A helical minibinder against ParE

The starting design is an 86-residue minibinder that lays its first and third helices against the plasmid stabilization system protein ParE, from an unclassified Imperialibacter. Every structure and binding outcome here is computed, and none is measured.

Target sequence: MGDTRTVVWSMESSKRIEEIKDFIRLKWTEKEVGMFLLDLRKFESIVKKFPYAYPSSPSVPEIRRAVISKHNSVVYQIDDNTVRVLTVFDNLKDNE

Starting binder: SEEEELYNRPFREFDRFVDRIVREIVENDDVDDDEFSEEYFRRRLNRFVKRMAKREGLSDEQEKIFRDAGDELIKIIFDVVKEFNN

Here is the predicted structure of the unmutated complex.
Amino acid sequence: MGDTRTVVWSMESSKRIEEIKDFIRLKWTEKEVGMFLLDLRKFESIVKKFPYAYPSSPSVPEIRRAVISKHNSVVYQIDDNTVRVLTVFDNLKDNE
Amino acid sequence: SEEEELYNRPFREFDRFVDRIVREIVENDDVDDDEFSEEYFRRRLNRFVKRMAKREGLSDEQEKIFRDAGDELIKIIFDVVKEFNN
């Protein structure tokens, strides 16, 4: 049984994911990398069914931010049948 | 909107419960115990969804959305935990 919406990960989001994985490996272990990847898979599974679950920006209502853990957020937008992931960032390290 | 309201409180309750389940599964090194089986946690999450749906006045269709999401999340969590153990 497939989901009703497709999640599309932009090149920017994929690049950021690899950068975050590398950062975690420098400071932590592969277990923490695995937990980060679990957070992403959990987000993907959720947002396919609940695209409006996470708050939007007041200034850009089509853009939403999912805080997927204390360390990371995912920024995405909703199209008709697609959730488009625009970027991923580290809450503690990021400059917003 | 009504869709945004559906996702507010019920989703927050669901998300918190899923986070608790993740912690329980990840922090338990004894995975050969029946008490920590995938089916055990799937039943716990489905029971939570049923109670939450009744408490929040969700329709059968809305409850099914949460139930289907929960079933998929349980599979994902256990797939990841298996990868950690290999």

The binder follows a target helix and the loop after it. At one end, binder Tyr7, Phe11, Ile65, Phe66 and Ala69 gather around target Phe50. In the middle, binder Asp15 and Asp19 form salt bridges with target Lys42. At the other end, binder Val26 and Phe84 meet target Met35. Each step edits the running best, initially this design, and is compared with it.

Step 1 is p.Leu73Val, in helix 3, where the leucine rests against target Lys42 and Ile46. The edit is expected to hurt and is dropped. Valine reaches the same residues, so the partners alone do not explain the loss. Being shorter and branched at the beta carbon, it may fill the space less well and suit the helix less.

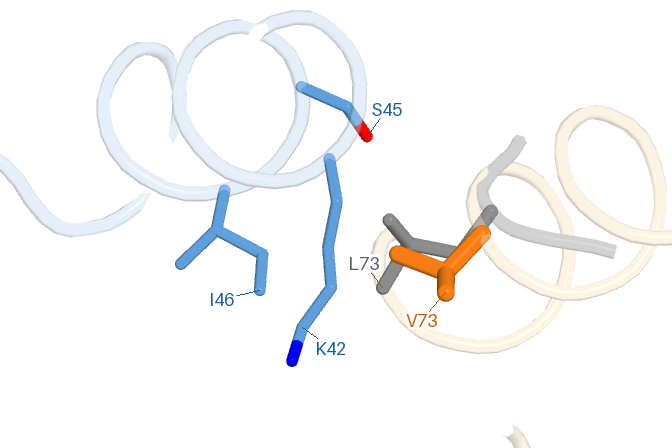
The p.Leu73Val site, with the old side chain gray, the new one orange, and target Lys42, Ser45 and Ile46 blue. Throughout, dashed lines are the polar contacts of just the one model drawn; the discussion ignores those that don't recur across predictions.

Step 2, p.Asp68Tyr, replaces a helix 3 aspartate that only grazes target Lys49. It is predicted to destabilize the complex, so aspartate stays. The tyrosine lies against target Met1, while binder Glu72 gains a salt bridge to target Lys49 and binder Phe84 meets target Glu30. These additions do not account for the result, though losing a negative charge near a lysine may contribute.

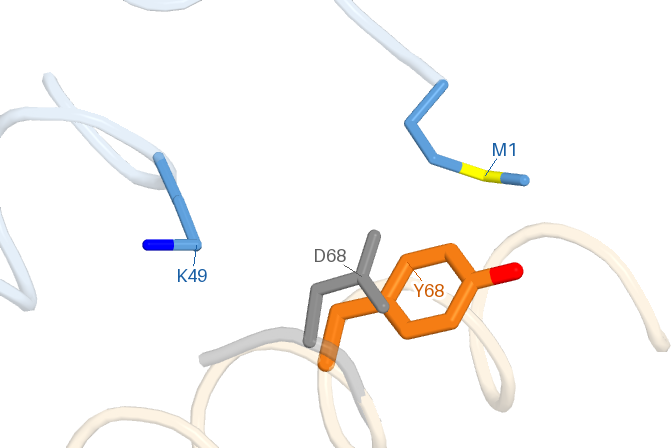
The p.Asp68Tyr edit beside target Met1 and Lys49.

In step 3, p.Ile65Thr alters a helix 3 residue that leans on target Phe50. The prediction is essentially unchanged, and the running best stands. Threonine still touches the ring, which suggests that a smaller, more polar side chain can supply this contact.

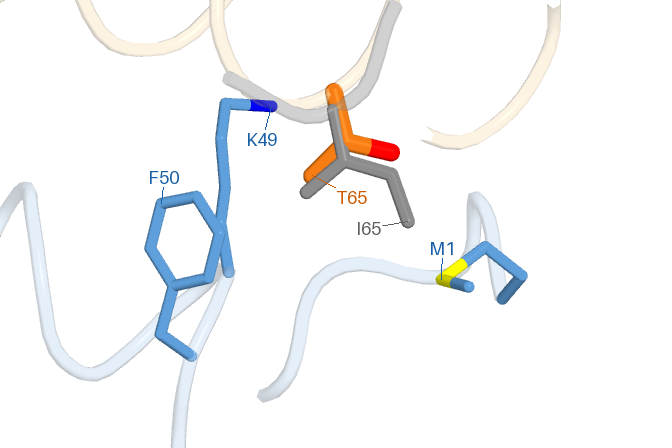
The p.Ile65Thr edit with target Met1, Lys49 and Phe50.

Step 4 is p.Glu72Asp. The glutamate, in helix 3, lies against target Ser45 and hydrogen bonds to it. Shortening it is expected neither to help nor to hurt, and the edit is set aside. Aspartate only brushes target Ser45 and Lys49, so the hydrogen bond probably contributes little.

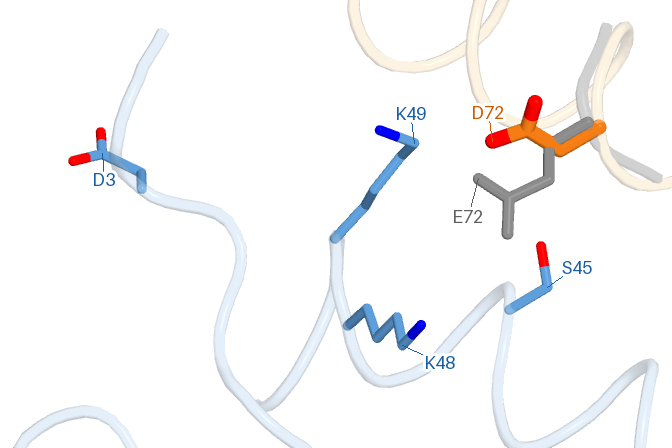
Target Ser45, Lys48 and Lys49 around p.Glu72Asp.

Step 5, p.Glu83Gln, neutralizes a helix 3 residue with no lasting contact to the target. Predicted stability stays about level, and glutamate remains. Glutamine finds no consistent partner either, which likely explains the indifference.

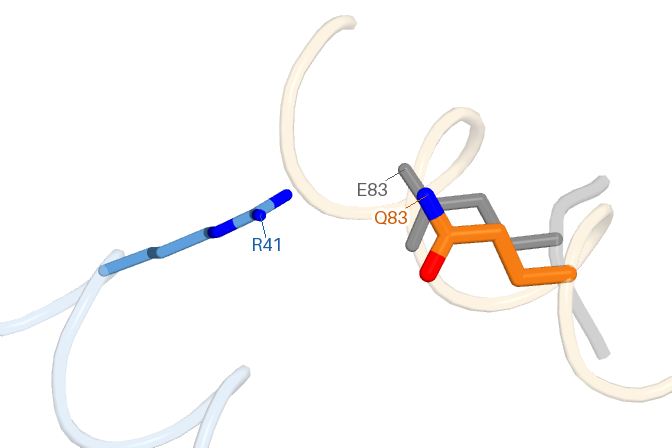
The p.Glu83Gln edit shown with target Arg41.

Step 6, p.Leu73Ala, returns to the leucine lying against target Lys42 and Ile46. This edit is predicted to destabilize the complex greatly and is discarded. No reliable bound arrangement emerges, so the alanine's contacts cannot be described. Together with the valine result, it suggests that the cost grows as hydrophobic bulk is removed here.

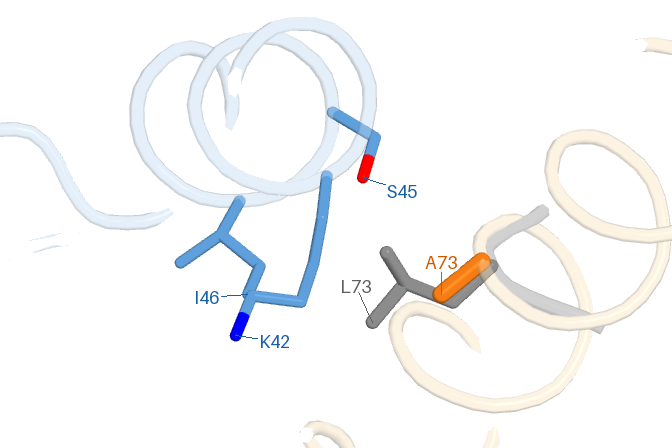
The p.Leu73Ala edit with target Lys42, Ser45 and Ile46.

Step 7 moves to helix 1 with p.Glu4Met, where the glutamate forms a salt bridge with Arg64 on a target strand. Little difference is expected, and the edit is not kept. Methionine makes no persistent contact, so the bridge seems dispensable, as ion pairs at the edge of an interface often are.

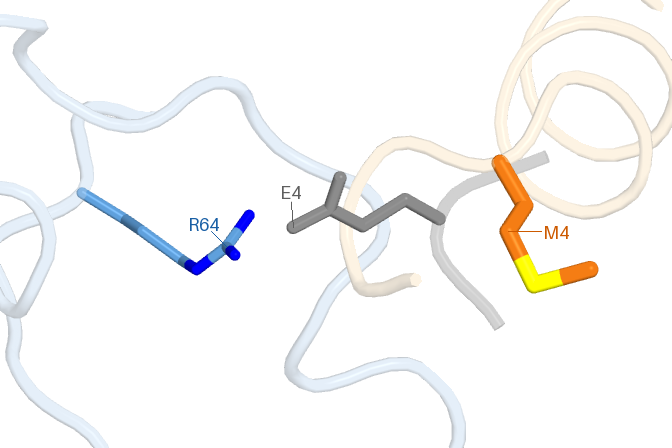
The p.Glu4Met edit and target Arg64.

Step 8 is p.Val80Asp, at a helix 3 valine that sits against target Leu38 and Arg41. The edit is predicted to stabilize the complex and enters the running best. Aspartate keeps both neighbors and adds a salt bridge to the arginine. The likely gain is that a side chain of similar size now also complements the target's charge.

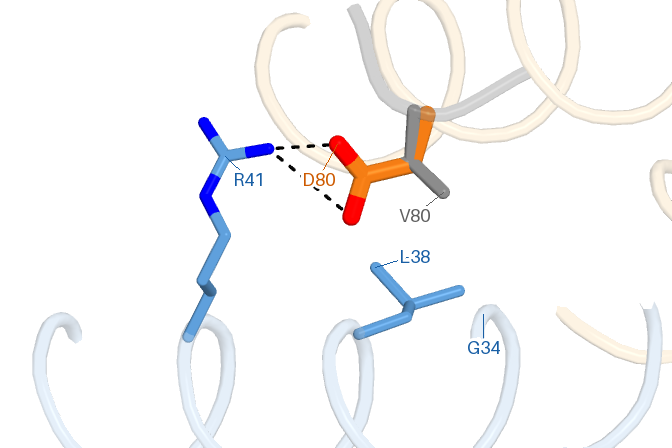
Target Gly34, Leu38 and Arg41 around p.Val80Asp.

In step 9, p.Ala69Phe changes a helix 3 alanine that touches target Phe50. It is expected to hurt badly, and alanine is retained. The new ring contacts target Ser45, Ile46, Lys49 and Phe50, and binder Ile77 reaches target Leu38. However, binder Phe66 loses target Phe50, binder Leu73 loses target Ile46, and binder Glu72 gives up the salt bridge to target Lys48 that it has in the running best. The ring probably acts as a wedge, making its own contacts at the expense of its neighbors.

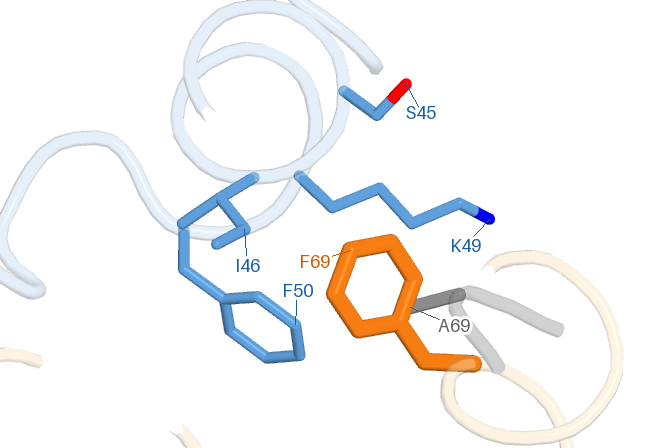
The p.Ala69Phe edit among target Ser45, Ile46, Lys49 and Phe50.

Step 10, p.Phe84Ile, lies near the end of helix 3, where the phenylalanine covers target Gly34, Met35 and Leu38. This edit is expected to help and is carried forward with binder Asp80. Isoleucine keeps target Gly34 and Met35 and trades Leu38 for Lys31. A compact aliphatic group may fit better over the shallow surface that a glycine leaves on a helix, though the contacts do not settle this.

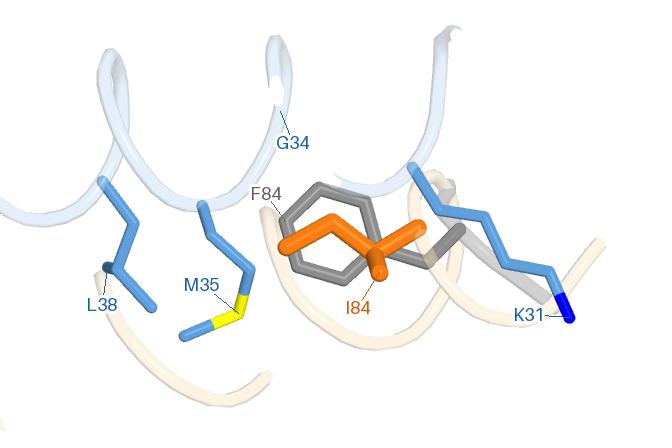
The p.Phe84Ile edit with target Lys31, Gly34, Met35 and Leu38.

Step 11 is p.Glu4Gln. In the current running best, this glutamate rests against target Tyr52. No appreciable change is predicted, so it stays. Glutamine touches the same tyrosine and, like methionine earlier, suggests that the position does not need a charge.

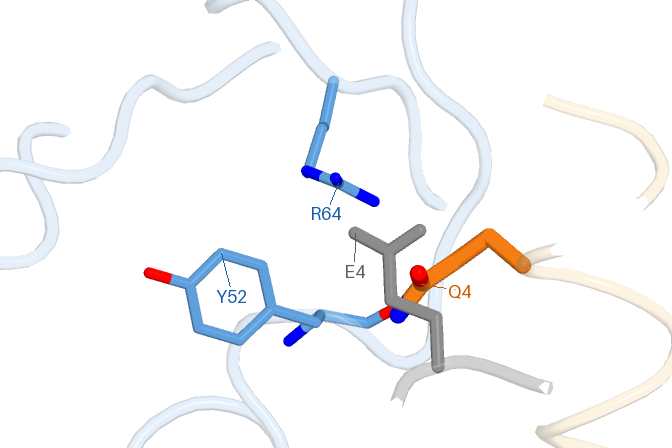
The p.Glu4Gln edit near target Tyr52 and Arg64, with the old binder superimposed on the new pose.

Step 12, p.Ile76Thr, replaces a helix 3 isoleucine lying along target Arg41. The edit is predicted to destabilize the complex strongly and is dropped. Threonine still meets the arginine. Elsewhere, binder Val18 gains contact with target Lys42 and binder Leu73 with target Ser45, while binder Glu72 loses its hydrogen bond to that serine. Since that bond appears expendable in step 4, a likelier cause is reduced nonpolar cover for the arginine's carbon chain, or threonine's weaker preference for helices.

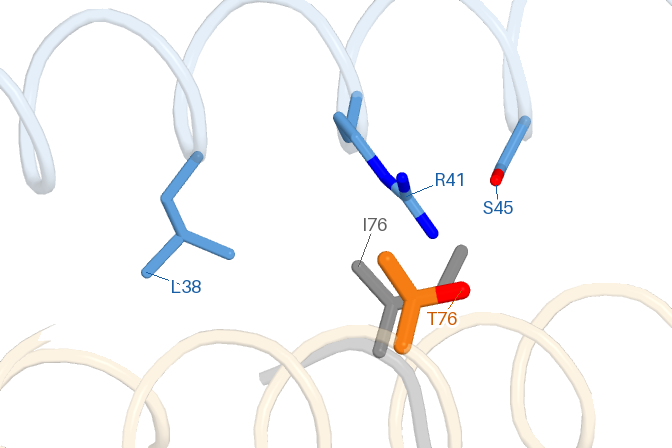
Target Leu38, Arg41 and Ser45 around p.Ile76Thr.

Step 13 is p.Val22Thr, in helix 1, where the valine makes only glancing contact with target Met35, Leu38 and Lys42. It is expected to help and joins the running best. Threonine has nearly the shape of valine but carries a hydroxyl, and it hydrogen bonds to target Lys42. The benefit plausibly comes from giving the lysine another polar partner without adding bulk.

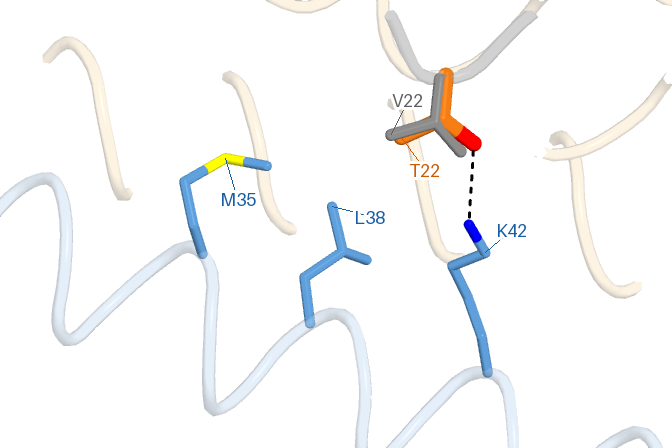
The p.Val22Thr edit beside target Met35, Leu38 and Lys42.

In step 14, p.Phe11Leu alters the helix 1 residue that sits among target Ile46, Phe50, Ala53 and Tyr54. The complex is predicted to be much less stable, and phenylalanine stays. Leucine holds on to target Phe50 and Ala53 but loses Ile46 and Tyr54, apparently lacking the breadth to span this patch.

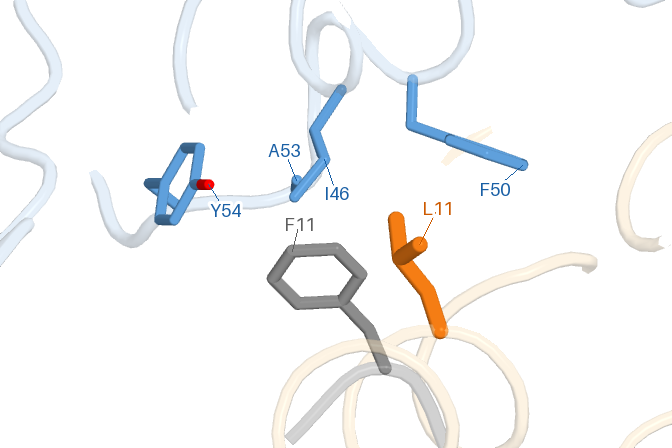
The p.Phe11Leu edit with target Ile46, Phe50, Ala53 and Tyr54.

Step 15, p.Asn8Gln, lengthens a helix 1 residue that has no regular partner on the target. Its expected effect is negligible, and the running best is unchanged. Glutamine reaches target Ala53, and binder Glu4 picks up target Tyr52, but these peripheral contacts seem to add little.

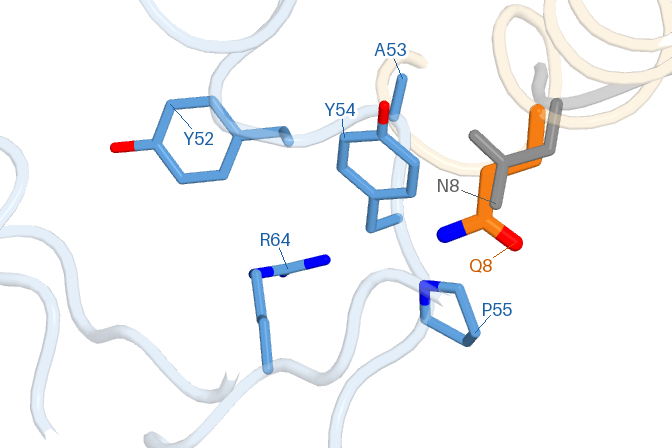
Target Tyr52, Ala53, Tyr54, Pro55 and Arg64 around p.Asn8Gln.

Step 16 is p.Phe11Trp, again at the ring that contacts target Ile46, Phe50, Ala53 and Tyr54. It is expected to hurt severely and is not adopted. Tryptophan keeps the other partners but loses target Phe50, perhaps because the larger ring cannot settle in the same orientation. As leucine also fares poorly, the site appears to select for shape beyond simple hydrophobicity.

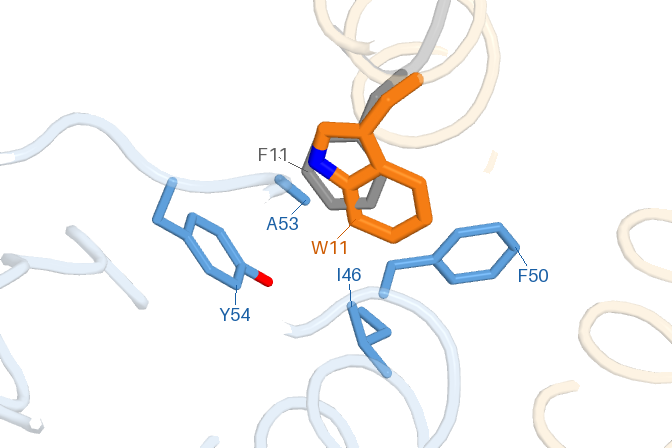
The p.Phe11Trp edit among target Ile46, Phe50, Ala53 and Tyr54.

The best design overall carries p.Val22Thr/p.Val80Asp/p.Phe84Ile. Together these edits are predicted to stabilize the complex greatly relative to the start, and the interface is modelled with confidence.

Final binder: SEEEELYNRPFREFDRFVDRITREIVENDDVDDDEFSEEYFRRRLNRFVKRMAKREGLSDEQEKIFRDAGDELIKIIFDDVKEINN

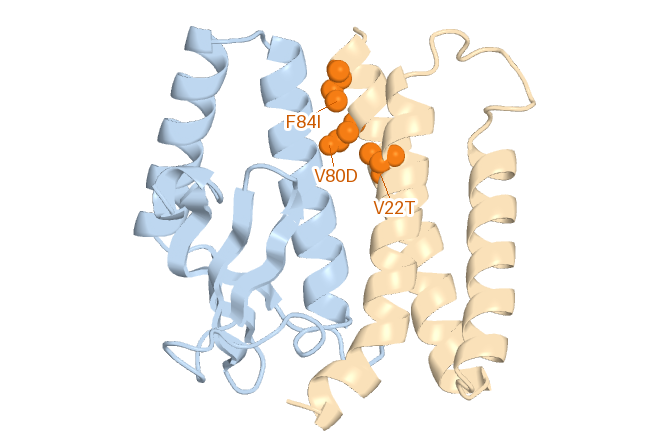
The final complex, with the target pale blue, the binder pale orange, and the side chains changed by p.Val22Thr/p.Val80Asp/p.Phe84Ile as orange spheres.

Against this target, the predictions favor a closely fitted hydrophobic core. On the binder, that means phenylalanine at 11 for the patch around target Phe50, a small residue such as alanine at 69, and leucine at 73 against target Lys42 and Ile46. Isoleucine is strongly preferred to threonine at binder position 76, although its contact with target Arg41 does not stand out in the final model. Farther along, the predictions favor short polar partners for the target's basic residues, with binder Asp80 facing target Arg41 and binder Thr22 joining Asp19 at target Lys42. They also favor binder Ile84 over target Gly34 and Met35.

Binder positions 4, 8, 65, 72 and 83 tolerate the edits tried, with no predicted gain. The changes to avoid, by these predictions, are shrinking binder Leu73, placing a bulky ring at 69, exchanging Phe11 for leucine or tryptophan, and putting threonine at 76 or tyrosine at 68.